The target was the uncharacterized protein YjcQ from Bacillus subtilis.

Target sequence: MNKDKLRYAILKEIFEGNTPLSENDIGVTEDQFDDAVNFLKREGYIIGVHYSDDRPHLYKLGPELTEKGENYLKENGTWSKAYKTIKEIKDWIK

Starting minibinder: GPETKVIFEFAPTKKGKIVVLIKIDNVKYIVELKPGETSKLGDVTVKLISATDNEVTVKINDKEYTLPFKDDSAVVEVIYNN

All structures and binding outcomes here were computed rather than measured.

For the V19E variant, binding was predicted to be far worse than for the starting design, which remained the lead. On binder strand 2, Val19 had rested against target His50 and Tyr59. The glutamate instead hydrogen-bonded to the target backbone at Lys60, Leu61 and Gly62 in a different pose, suggesting that the original fit could not accommodate a charge there.

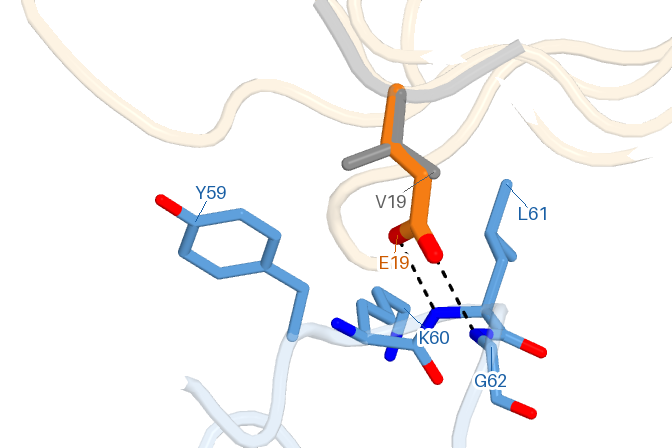
V19E near target Tyr59, Lys60, Leu61 and Gly62 (blue), with the old binder overlaid on the new pose, the old side chain gray and the new one orange. These views use one predicted model apiece and draw its polar contacts as dashes; some don't hold up in repeat predictions, and the text doesn't count them.

The predicted affinity with K28P probably trailed that of the current lead, and the change was dropped. Lys28, on binder strand 3, had hydrogen-bonded to the backbone of target Leu61 and Gly62 and formed a salt bridge with Glu64. Proline only touched Gly62 and, lacking a backbone NH, may have disturbed its own strand.

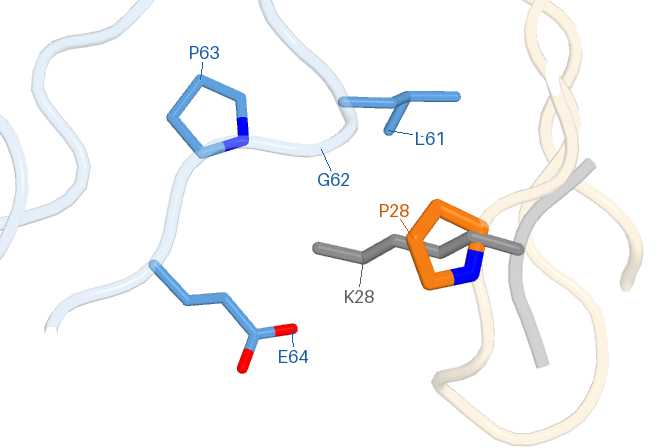
K28P beside target Leu61, Gly62 and Glu64.

Modelling K28I+I30H+S73H suggested better binding, and this variant became the current lead. Binder Ile28 gave up the lysine's polar contacts but stayed against target Leu61, His30 kept the contact with target His50, and the loop residue His73 newly reached target Pro20. Binder Glu32 also moved its hydrogen bond from target His50 to Ser52. No single change could be credited, but the lysine was evidently dispensable.

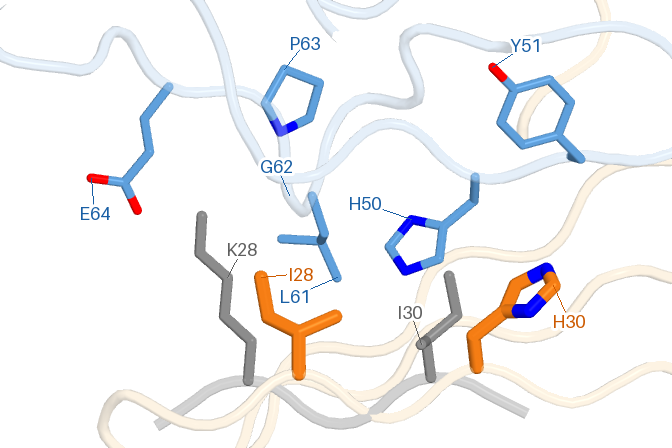
K28I and I30H near target His50, Leu61 and Glu64.

The H30L substitution was about neutral for predicted affinity and was not kept. Leucine lay against target His50 as histidine had, so this contact did not seem to require a ring.

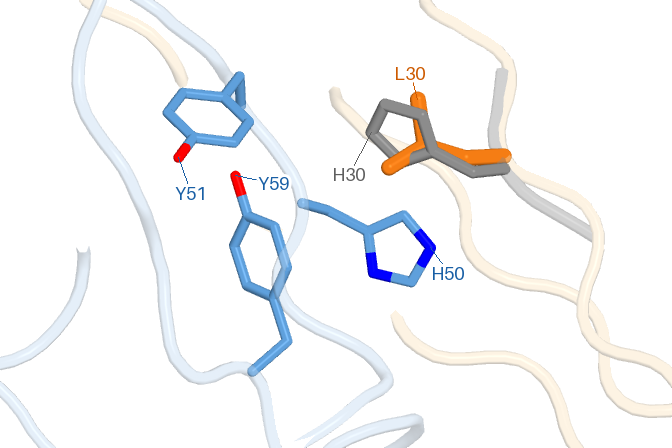
H30L near target His50, Tyr51 and Tyr59.

Taken together, I7Q+K14R appeared to favor predicted binding slightly, and both were carried forward. On binder strand 1, Gln7 retained isoleucine's contact with target Leu61. In a loop, Arg14 preserved a backbone hydrogen bond to target Asp53 and added a salt bridge to Glu30, though it also approached the like-charged Arg55. Either change could have supplied the small gain.

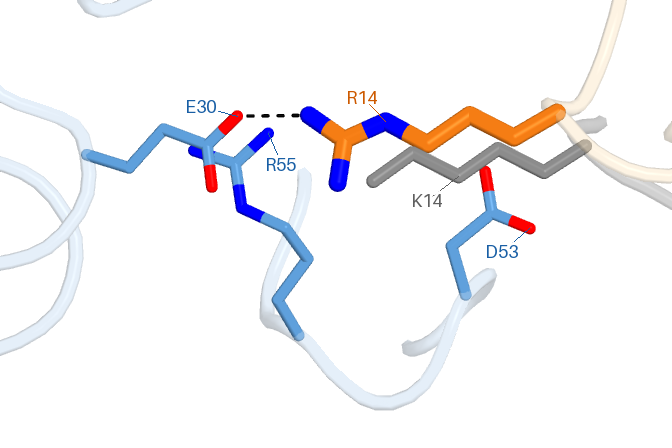
K14R with target Glu30, Asp53 and Arg55.

Q7E+E9L was expected to come out level with the current lead, which stayed in place. Binder Glu7 still touched target Leu61. On the same strand, Leu9 lost glutamate's hydrogen bonds to the target backbone but still covered Tyr59, Lys60 and Leu61. Nonpolar packing may have made up for those bonds.

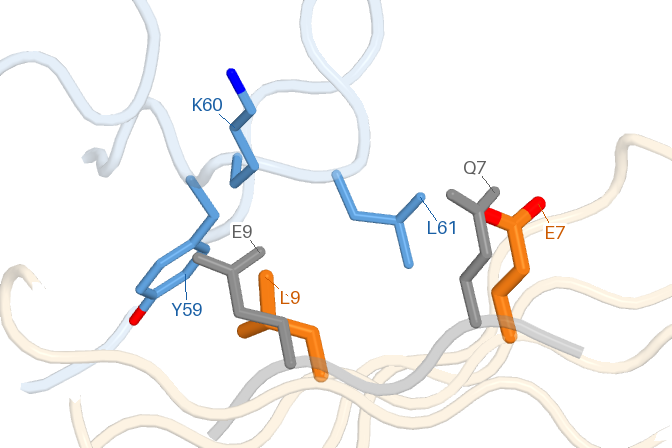
Q7E and E9L beside target Tyr59, Lys60 and Leu61.

For the F8Y+E9T+K15R variant, the modelled interface bound far worse, and the set was rejected. Binder positions 8 and 15 had little contact before or after. The shorter Thr9 reached only target Lys60, losing Tyr59, Leu61 and the backbone hydrogen bonds, while binder Gln7 also left Leu61. Lost reach at position 9 was a plausible cause, though not an isolated one.

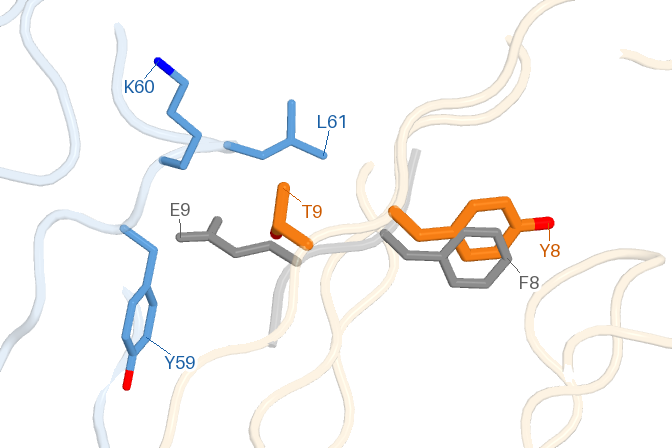
F8Y and E9T near target Tyr59, Lys60 and Leu61.

The computed affinity conferred by V75F exceeded that of the current lead, so this variant took over. In the preceding lead, Val75 on binder strand 8 had made no lasting target contact. The larger phenylalanine reached target Lys60, while binder His73 shifted from Lys60 to Tyr59. The ring probably helped by covering the nonpolar stretch of the lysine side chain.

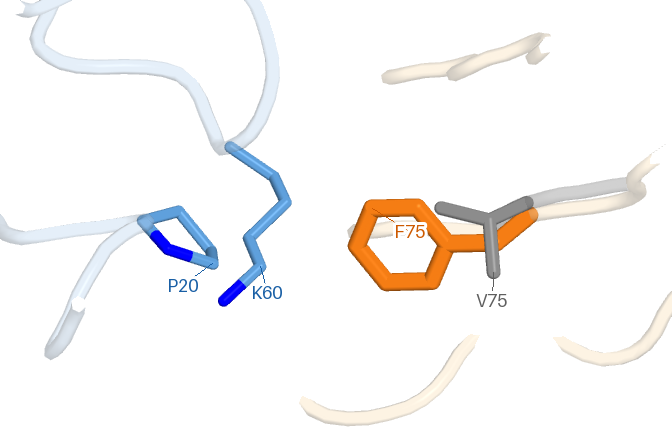
V75F with target Pro20 and Lys60.

Modelling Y65F suggested essentially unchanged binding, and tyrosine was retained. Neither residue at this site on binder strand 7 held a contact with the target, so the hydroxyl presumably had little to offer the interface.

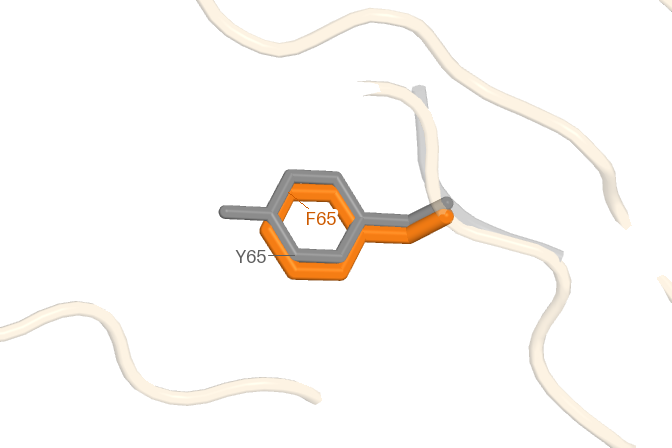
Y65F, with no target residue near enough to draw.

The T13H+K15Y+I28T combination was roughly neutral for predicted affinity and was set aside. Where threonine on binder strand 1 had only grazed the target, His13 met Ser52 and His57 and hydrogen-bonded to Asp53 and Tyr59. Binder Tyr15 made no stable contact, Thr28 added target Leu61, and Arg14 lost its salt bridge. The new hydrogen bonds may only have repaid the cost of removing water from polar groups.

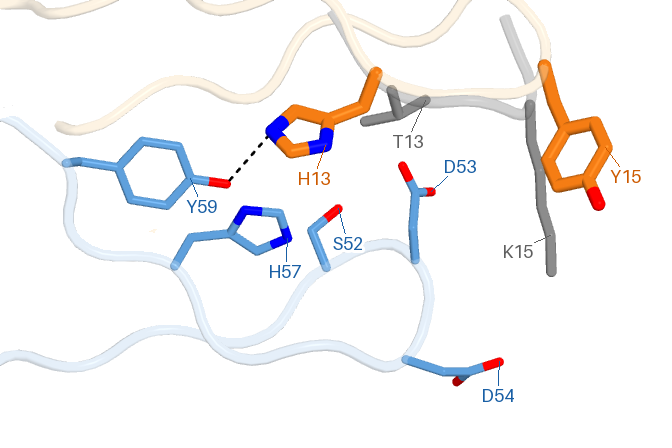
T13H and K15Y near target Ser52, Asp53, His57 and Tyr59.

As a group, Q7F+R14Y+H73M appeared to disfavor predicted binding, so the current lead stood. Binder Phe7 stayed on target Leu61, Tyr14 held target Asp53 but lost the bridge to Glu30, and Met73 kept target Pro20 while exchanging Tyr59 for Lys60. These contacts did not single out a cause.

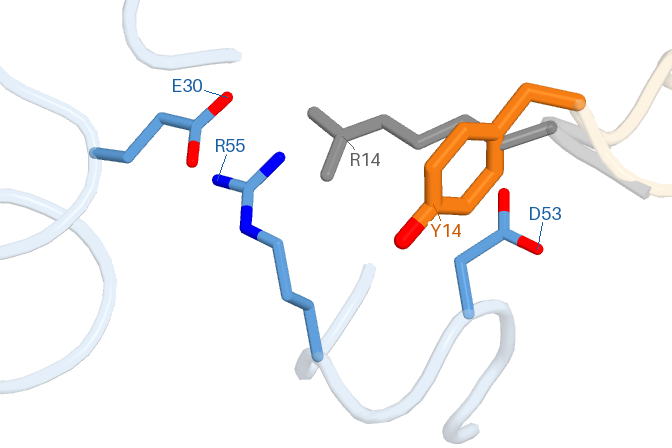
R14Y with target Glu30, Asp53 and Arg55.

R14D was expected to finish about even with the current lead and was not adopted. Reversing the charge removed the salt bridge to target Glu30 and placed an acid near target Asp53, yet the backbone hydrogen bond to Asp53 survived. The bridge therefore seemed to contribute little overall, making its loss a poor explanation for the previous variant.

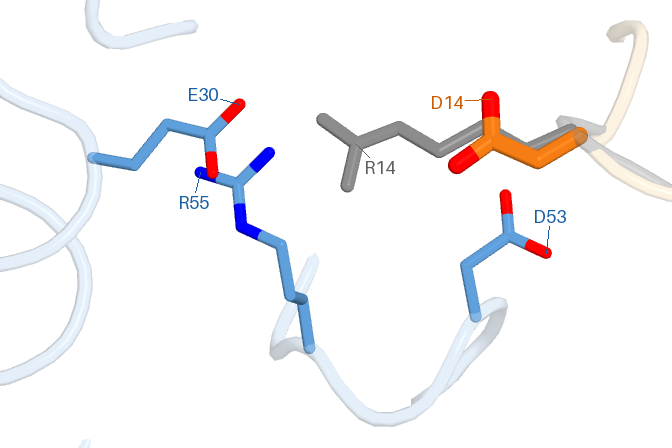
R14D with target Glu30, Asp53 and Arg55.

For the K15Y+V19W+H73Y variant, predicted binding was far worse, and none of the changes was kept. The binder could not be placed reliably, leaving no new contacts to interpret. One possibility was that tryptophan was too bulky for the space Val19 had occupied against target Tyr59.

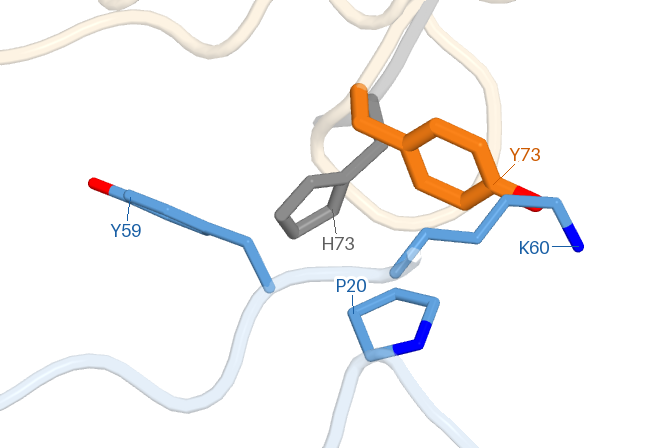
H73Y with target Pro20, Tyr59 and Lys60.

The modelled affinity with V19F+L21I fell below that of the current lead, and the pair was discarded. On binder strand 2, Phe19 spread beyond target Tyr59 to His50 and Ser52, while Ile21 kept Tyr59 and Leu61 but lost leucine's contact with His50. Crowding at position 19 or altered branching at 21 may have spoiled the fit.

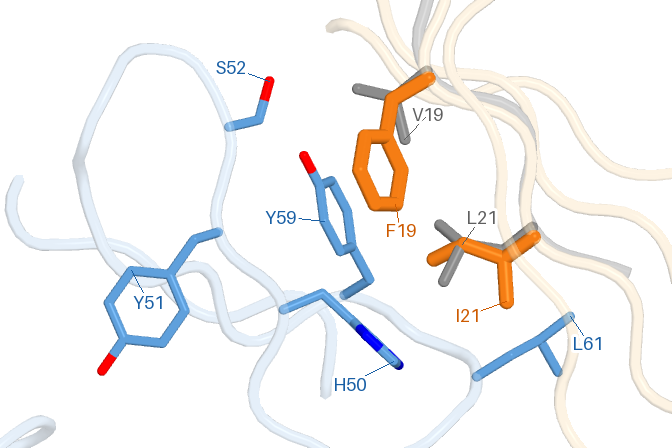
V19F and L21I near target His50, Ser52, Tyr59 and Leu61.

Calculations on H30S suggested much the same binding, so histidine stayed. Serine replaced packing against target His50 with a hydrogen bond, and binder Val19 took over Leu21's contact with that residue. Position 30 seemed to accept either kind of interaction.

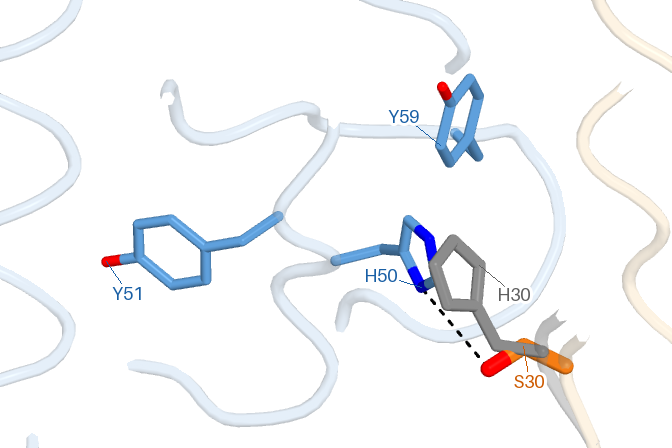
H30S near target His50, Tyr51 and Tyr59.

The H73Y substitution left predicted affinity about where it was and was not taken up. Tyrosine kept the binder loop on target Pro20 and traded Tyr59 for Lys60. Since K15Y had also been tolerated in another combination, V19W became the likeliest source of the large drop with K15Y+V19W+H73Y.

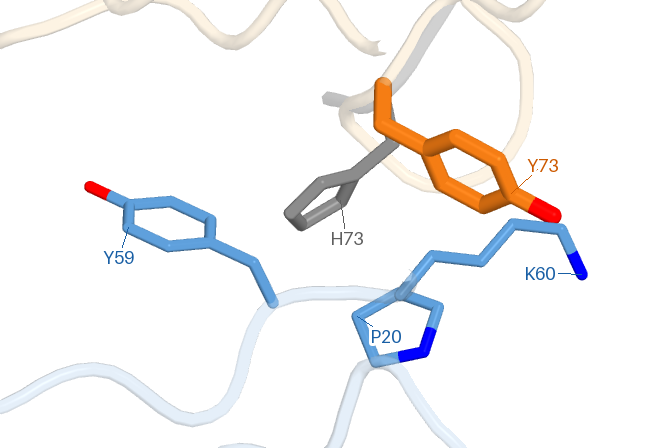
H73Y beside target Pro20, Tyr59 and Lys60.

In combination, L21V+I28N+V56I appeared to disfavor predicted binding strongly, and the current lead held. The shorter binder Val21 lost target His50, as did Asn28, which hydrogen-bonded to the Gly62 backbone instead. Binder Phe75 slid from target Lys60 to Leu61, while position 56 on strand 6 stayed outside the interface. Thinner packing around His50 may have contributed, though an effect on the binder's fold was also possible.

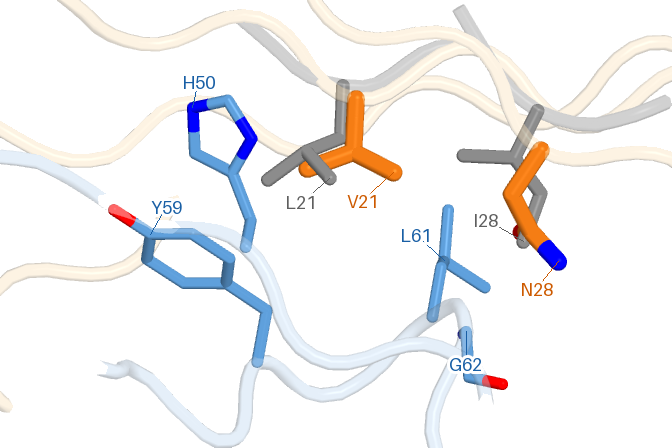
L21V and I28N near target His50, Tyr59, Leu61 and Gly62.

F8L was expected to roughly match the current lead and was left out. Both side chains at this site on binder strand 1 merely brushed target Leu61, consistent with a minor role.

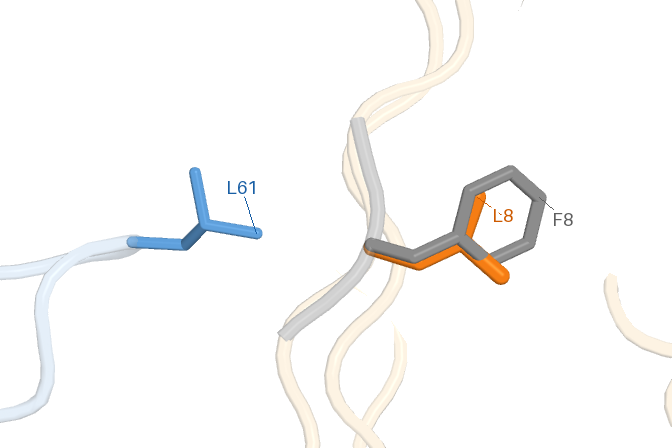
F8L near target Leu61.

The best design overall carried I7Q+K14R+K28I+I30H+S73H+V75F and was predicted to bind far better than the start, with a confidently modelled interface.

Final sequence: GPETKVQFEFAPTRKGKIVVLIKIDNVIYHVELKPGETSKLGDVTVKLISATDNEVTVKINDKEYTLPFKDDHAFVEVIYNN

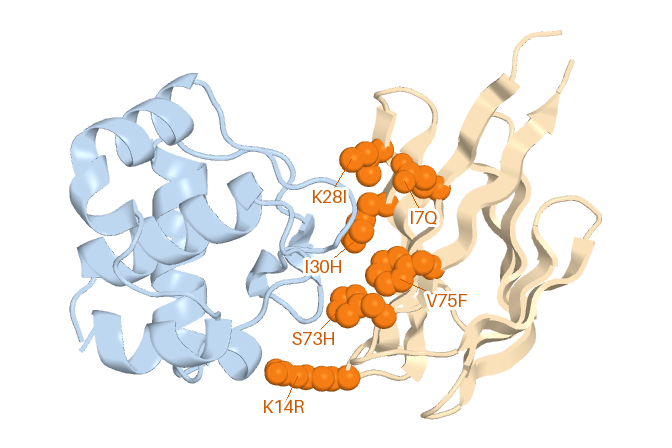
The final complex, with the target pale blue, the binder pale orange and side chains that differ from the start as orange spheres.

The predictions favored a binder whose strands covered target His50 and the stretch from Tyr59 to Gly62. At the center, they preferred a compact valine at binder position 19 and leucine at 21. Position 9 appeared to need enough reach to span target Tyr59, Lys60 and Leu61, which glutamate or leucine supplied. Phenylalanine at 75, against target Lys60, gave the only gain traced to a single change. Isoleucine at 28 and histidine or tyrosine at 73, against target Pro20, also suited the site, while positions 14 and 30 tolerated quite different side chains.

The predictions argued against an acid or a large aromatic at binder position 19, and probably against proline at 28. Variants with threonine at 9, valine or isoleucine at 21, or asparagine at 28 also fared poorly, although these, like the aromatics at 19, were seen only alongside other changes. Overall, the models favored well-fitted packing over additional hydrogen bonds or salt bridges.